Mutations of a minibinder against an OmpR/PhoB-type domain-containing protein

The target is an OmpR/PhoB-type domain-containing protein from Burkholderiales.

Target sequence: MYSFSSPRHTFDNSTMPGLAPAGSRADEPATEAVPECVAPLRFGRCEVRIASREVLVDGLPRALQPRPFDLLVYLIESRDRVRTTDELLDQIWRHEIVQPGSLAAAVMRIRQAVCDGSPGIGQVIRTYPRVGYRFVAVLDGDGPR

Starting binder sequence: PHFDFDDEFDVGEFMNYYEEGNYIEKLSKEQNKELFKLWKRYVDNDDEEAFKKVEKIIKKALQ

Predicted complex (target, then binder):
């Protein structure tokens, strides 16, 4: 809900509720952000907003920790092939000593955020035994398969 | 795909593969319930003892 019609305590209504949803005014891009004109990533009931680091399901925010979020975005952006476990650890856990199961736990957190936990949830991220993982949901805007 | 418990076995990958089907045939219904409860405890809380218990159960099931 918009923060209620009339922000009164503000200097200028352009700063307030209208906050001109400041985040949406791309004329002052936040920092080294991905270009604001990049469309949100959408698949099924989910929307991933990279610049604001948000995941929404049916329009409602879902919590996802930073590392799983980065993993999700990486898998979406590299969805053309299976990404090996070593690649994922190297790309997402750079220069860290990684505990056993860290990657797998991140995958489960992604699945919990973007799915409802029903059987067959591998329809978003699929496990390839002894190889790695791949984003396999149908991303909106992808060409014919 | 058959999993063998060898030097390259990845417990987390195994759990994620079977989470896709939500069931490991060699385990009873109750054992499956316990296994995924332990796995969730590891994921949620970094419970390394839960991780070790999961590994032990899988190793025995795959013998």
């Amino acid at each position: 809900m918009y923060s209620f019609s009339s922000p009164r305590h503000t200097f200028d209504n352009s700063t307030m509720p209208g906050l001109a949803p400041a985040g949406s005014r791309a004329d002052e891009p936040a920092t080294e952000a991905v270009p604001e004109c990049v469309a949100p990533l959408r698949f099924g009931r989910c929307e991933v907003r990279i610049a604001s680091r948000e995941v929404l399901v049916d329009g409602l925010p879902r919590a996802l920790q930073p590392r799983p979020f980065d993993l999700l975005v990486y898998l979406i952006e590299s969805r053309d092939r299976v990404r090996t476990t070593d690649e994922l650890l190297d790309q997402i856990w750079r220069h860290e000593i990684v505990q056993p199961g860290s990657l797998a736990a991140a995958v489960m957190r992604i699945r919990q955020a973007v799915c409802d936990g029903s059987p067959g949830i591998g329809q978003v991220i699929r496990t390839y035994p002894r190889v790695g993982y791949r984003f396999v949901a149908v991303l909106d805007g992808d060409g014919p398969r | 795909p058959h999993f063998d418990f060898d030097d390259e076995f990845d417990v987390g990958e195994f759990m994620n593969y079977y989470e896709e089907g939500n069931y490991i045939e060699k385990l009873s219904k109750e054992q499956n319930k316990e296994l995924f409860k332990l796995w969730k405890r590891y994921v949620d809380n970094d419970d390394e003892e839960a991780f070790k218990k999961v590994e032990k159960i899988i190793k025995k099931a795959l013998q």

All structures and binding outcomes here are computational predictions, and none comes from an assay.

Step 1. E13L/D44R replaces Glu13 in helix 1, which packs against target Pro129 and hydrogen-bonds to the Arg130 backbone, and Asp44 in helix 2, which grazes target Arg109. Interaction is predicted to be strongly disfavoured, and the starting design remains the incumbent. No reliable bound structure emerges. Leucine may fail to make up for the lost hydrogen bond, or Arg44 may repel target Arg109.

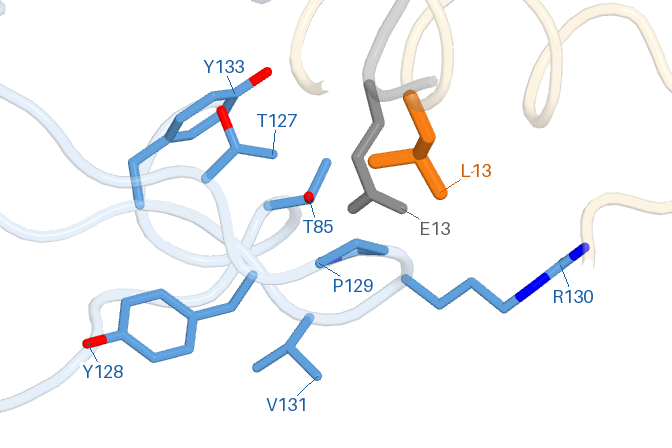
E13L near target Pro129 and Arg130, with the old side chain gray, the new one orange and target residues blue. Each close-up shows one of several predicted models, with close polar atoms joined by dashes; only those that persist from model to model count as bonds in the text.

Step 2. E19K/N22Q alters Glu19 in helix 1, salt-bridged to target Arg111, and the non-contacting loop residue Asn22. The variant is expected to be a looser binder than the incumbent and is dropped. Lys19 pairs with target Asp116 but brings positive charge close to Arg111, a repulsion that may outweigh the new bridge.

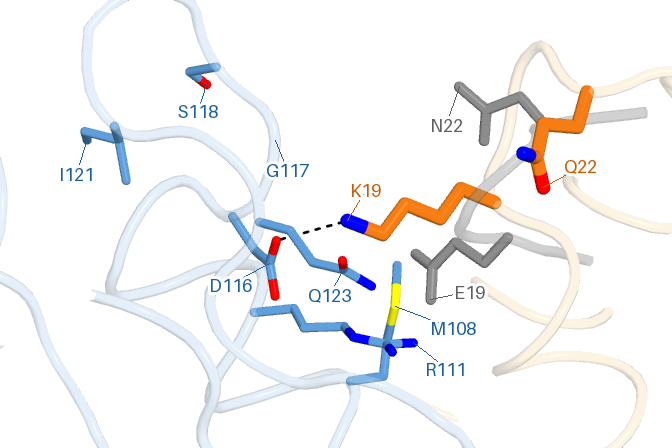
E19K/N22Q with target Met108, Arg111 and Asp116.

Step 3. F3Y/Y17H changes Phe3 in the N-terminal loop and Tyr17 in helix 1. Both rest on target Pro129, and Tyr17 also meets Thr127. The variant is predicted to bind less favourably and is discarded. The new rings keep these partners, but both are more polar and may suit the proline surface less well.

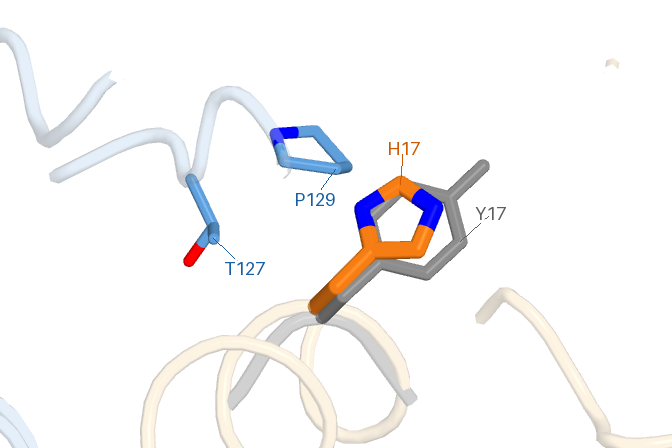
Y17H with target Thr127 and Pro129.

Step 4. D4S/V43M replaces Asp4, a loop residue brushing target Arg130, and Val43 in helix 2, which sits against target Ala105 and Met108. The modelled complex shows impaired binding, so the incumbent stays. Ser4 gains a backbone hydrogen bond to Arg130 and Met43 keeps valine's partners, but binder Trp39, Tyr42 and Phe51 lose packing. The longer methionine may push that face away from the target.

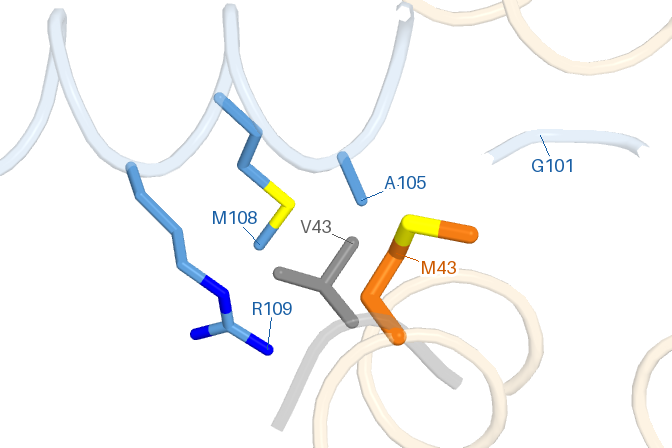
V43M with target Ala105, Met108 and Arg109.

Step 5. F3K/D6P changes two N-terminal loop residues: Phe3, on target Pro129, and Asp6, salt-bridged to target Arg130. Predicted affinity is compromised, and the pair is rejected. Neither replacement holds a contact, so the loop probably suffers from surrendering both nonpolar packing and a complementary charge.

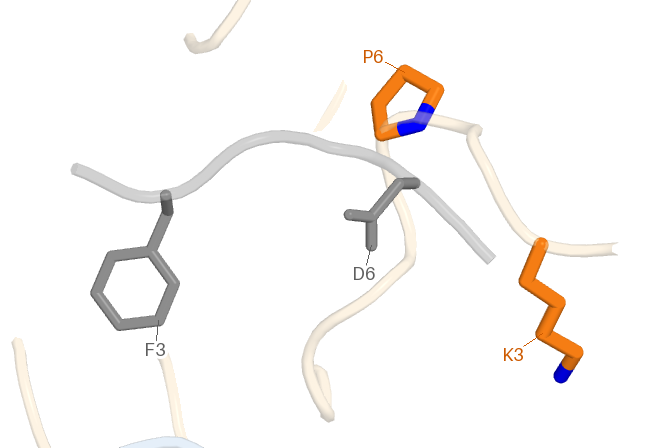
F3K/D6P, with the old binder laid onto the new pose and no target residue close enough to draw.

Step 6. H2P/E48K replaces His2, a loop residue without lasting contact, and Glu48 in helix 3, which just reaches target Gln99. Interaction is predicted to be favoured, and the variant becomes the incumbent. Pro2 packs against target Pro129, and Lys48 hydrogen-bonds to Gln99. Either contact could help, as could proline's stiffening of the loop.

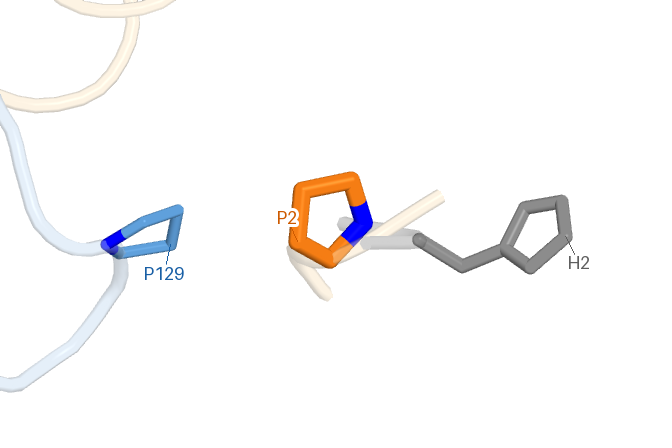
H2P with target Pro129.

Step 7. K26E/E55Q alters Lys26 in a loop and Glu55 in helix 3, neither in steady contact with the target. The variant is expected to bind more loosely and is set aside. Both positions stay off the interface, while the N-terminal region rearranges: binder Asp6 loses target Arg130, and binder Glu8 gains packing on target Pro100. How these mutations would cause that shift is unclear.

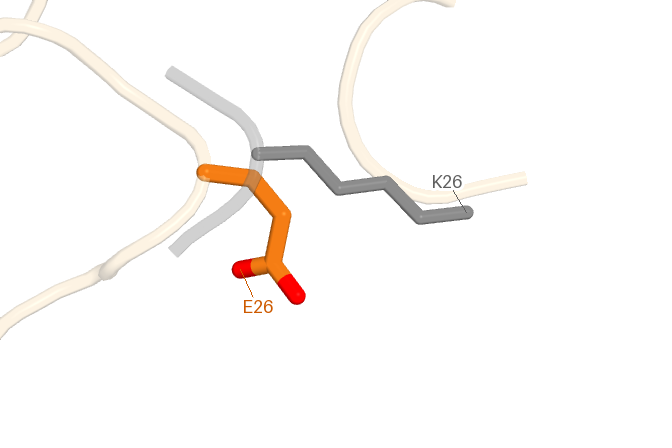
K26E, with no target residue close enough to draw.

Step 8. E19I/E55Q combines the helix 3 mutation with replacement of Glu19, which now bridges to target Arg111 and packs on Ile121. The variant is computed to bind far more favourably and takes over as incumbent. Ile19 lies against target Met108 and Arg111. Since step 7 shares E55Q and much the same N-terminal rearrangement, isoleucine is the likelier contributor, although it is not tested alone. This patch seems to prefer a nonpolar side chain to either charge.

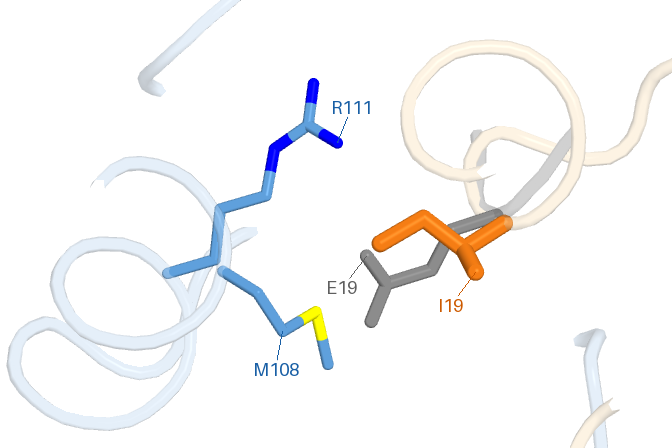
E19I with target Met108 and Arg111, the old binder laid onto the new pose.

Step 9. K26E/L35I changes Lys26 and, in helix 2, Leu35, neither of which maintains a target contact. Predicted binding is severely impaired, and the incumbent stands. The complex cannot be placed with confidence, which the contacts do not explain. K26E features in both this decline and that of step 7, suggesting an indirect cost.

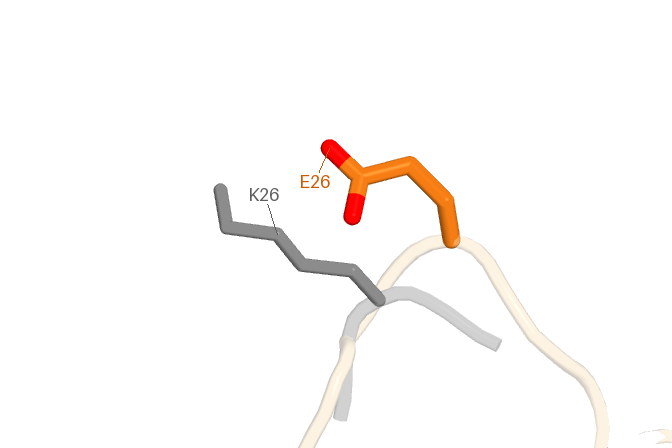
K26E, with no target residue within drawing range.

Step 10. E20Q/K40N replaces Glu20 in helix 1, which forms a salt bridge with target Arg111 and hydrogen bonds with Gln123 and Thr127, and Lys40 in helix 2, now without steady contact. Predicted affinity is badly compromised, and neither mutation is kept. No dependable pose remains. Glutamine preserves glutamate's size but lacks its charge, making the lost salt bridge a plausible cause.

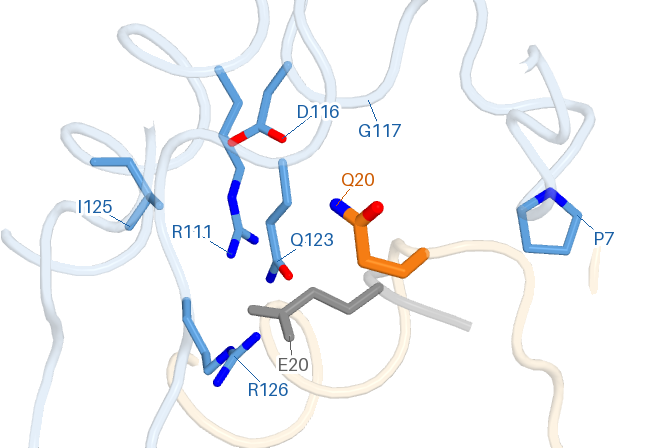
E20Q near target Arg111, Gln123 and Arg126, the variant laid onto the earlier design's pose.

Step 11. Y17M/E20R removes the Tyr17 ring from target Thr127 and Pro129 and reverses the charge of Glu20, the partner of target Arg111. Interaction is predicted to be strongly disfavoured, leaving the incumbent in place. The binder again has no settled position. Arg20 would be expected to repel Arg111, and losing the aromatic ring may add to the cost.

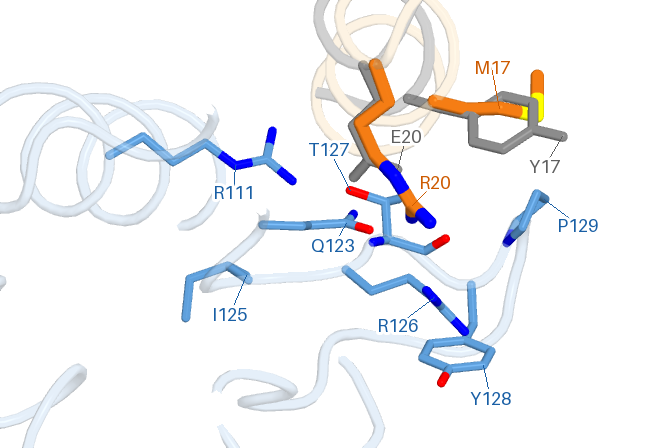
Y17M/E20R near target Arg111, Thr127 and Pro129, the variant laid onto the earlier design's pose.

Step 12. P1V/F36I changes the terminal Pro1 and Phe36 in helix 2, both lacking persistent target contacts. The variant is expected to be on par with the incumbent, which is retained. Neither new residue engages the target, consistent with the neutral result, although binder Ile19 loses its packing on target Arg111.

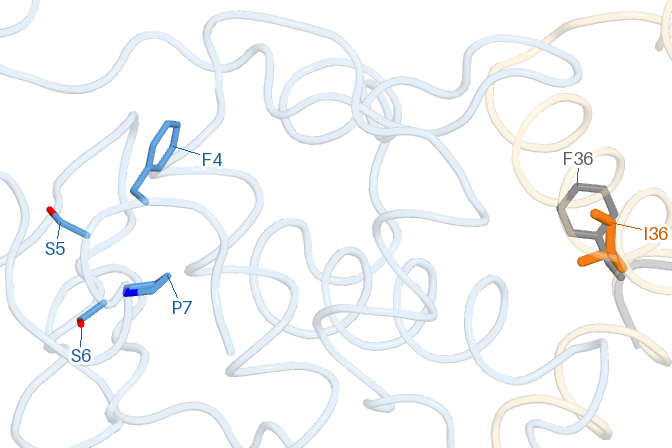
F36I with target Phe4, Ser5, Ser6 and Pro7.

Step 13. Y18A/L35I replaces Tyr18 in helix 1 and Leu35 in helix 2, neither steadily touching the target. The variant is predicted to bind more favourably and becomes the incumbent. Both sites remain out of contact, but binder Asn16 trades its contact with target Val107 for packing on Ala104 and Met108, and the Pro1 backbone bonds to target Arg130. The helices may settle differently. L35I is tolerated here, adding to the suspicion of K26E in step 9.

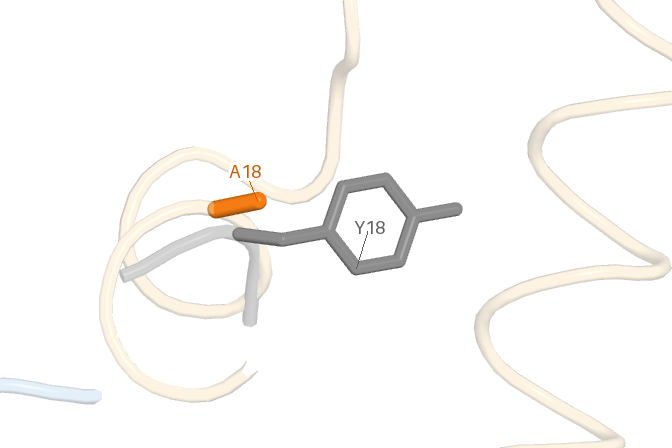
Y18A, with no target residue close enough to draw.

Step 14. E13F/D44N alters Glu13, now hydrogen-bonded to the backbone of target Gly132, and Asp44, hydrogen-bonded to target Gln112. The modelled complex shows essentially unchanged binding, and the pair is not adopted. Asn44 keeps its bond, while Phe13 packs broadly on target Thr85, Thr127 and Pro129 through Tyr133. That packing may only offset the lost hydrogen bond. It also suggests that glutamate is not indispensable here.

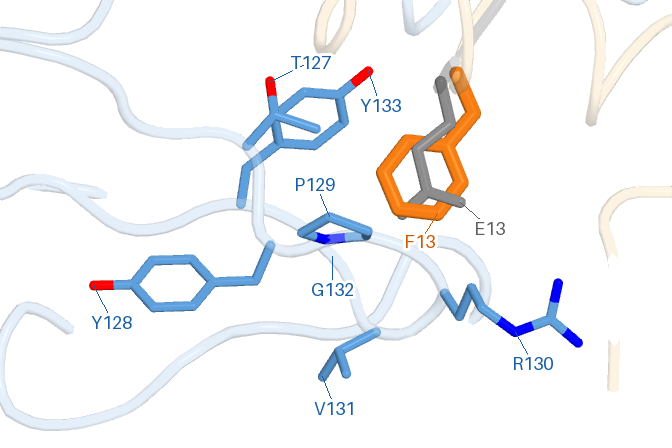
E13F with target Thr127, Pro129, Gly132 and Tyr133.

Step 15. F3M/E20N replaces Phe3, lying against target Pro129 and Arg130, and Glu20, anchored to target Arg111 and Thr127. Predicted affinity is heavily compromised, so the incumbent holds. No trustworthy complex forms. Shorter and neutral, asparagine probably cannot reproduce glutamate's bonds, though the missing phenyl ring may also matter.

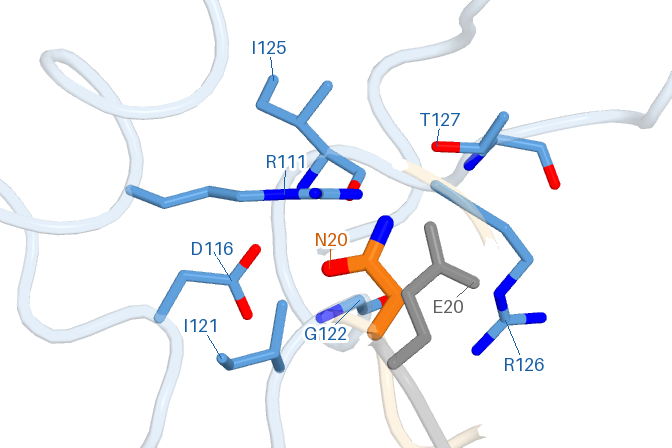
E20N near target Arg111, Ile121 and Thr127, the variant laid onto the earlier design's pose.

Step 16. F9Y/G12F changes two helix 1 residues: Phe9, packed on target Leu89 and Pro100, and Gly12, which skims target Ala104 and Tyr133. Interaction is predicted to be strongly disfavoured, and the variant is discarded. Tyr9 loses Leu89, while Phe12 presses on target Pro100, Gly101 and Ala104. Binder Glu13 and Asn16 shift their contacts, suggesting that the added bulk displaces the helix.

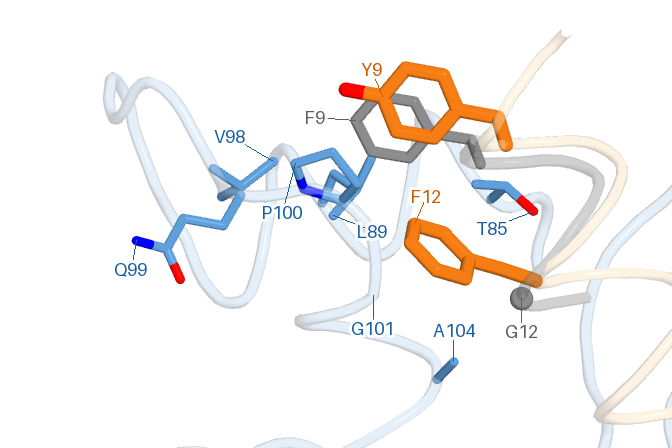
F9Y/G12F with target Leu89, Pro100, Gly101 and Ala104.

Step 17. P2A/G12A replaces Pro2, whose backbone bonds to target Arg130, and Gly12, close to target Ala104. The variant is expected to bind much more loosely, and the incumbent is kept. Ala2 preserves the bond and Ala12 makes only glancing contact, yet binder Glu13, Asn16 and Ile19 each lose an interaction. Even a methyl group may prevent helix 1 from seating closely, although a more flexible loop could contribute.

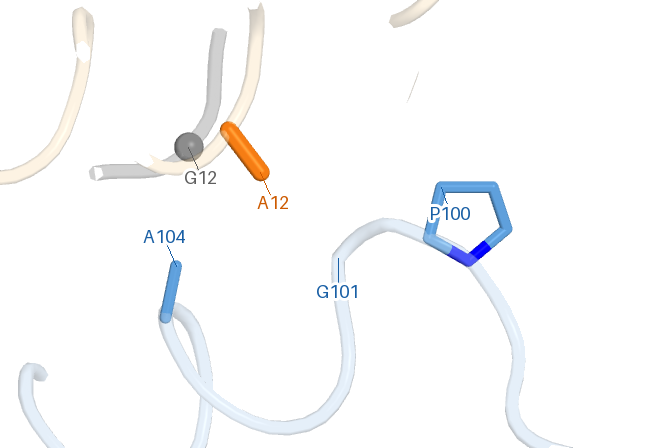
G12A with target Pro100, Gly101 and Ala104.

The best design is that of step 13, carrying H2P/Y18A/E19I/L35I/E48K/E55Q. It is predicted to bind far better than the starting design, with a confidently modelled interface.

Final binder sequence: PPFDFDDEFDVGEFMNYAIEGNYIEKLSKEQNKEIFKLWKRYVDNDDKEAFKKVQKIIKKALQ

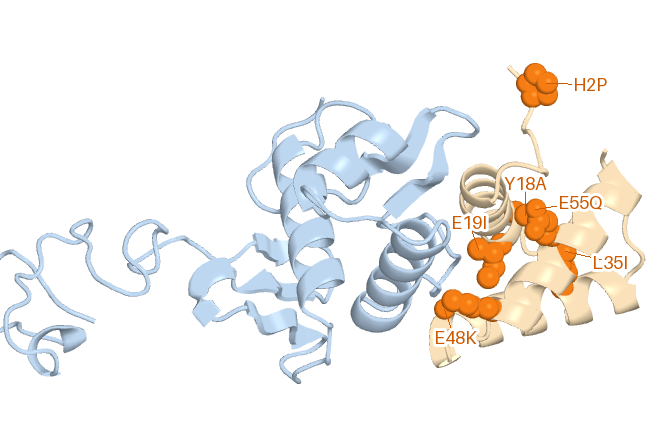
The final complex, with the target pale blue, the binder pale orange and side chains that differ from the start as orange spheres.

The predictions favour an interface centred on binder helix 1, with a glutamate at position 20 to engage target Arg111 and Thr127, a nonpolar isoleucine at 19 against target Met108 and Ile121, and glycine at 12 for close approach. Binder Asn16, never mutated, hydrogen-bonds to target Ala104 and Tyr133. Aromatic residues appear to suit the target's prolines, with binder Phe3 and Tyr17 on Pro129 and Phe9 on Pro100 and Leu89. In helix 2, Trp39, Tyr42 and a compact Val43 cover the target helix from Gly101 to Arg109. Position 13 accepts either a hydrogen-bonding glutamate or a broadly packing phenylalanine.

Because every mutation is tested in a pair, individual preferences remain inferences. The predictions nonetheless argue against positive charge facing target Arg111 and, on the binder, against a neutral residue at 20, any side chain at 12, added length at 43, replacement of the aromatics at 3, 9 and 17, and glutamate at 26.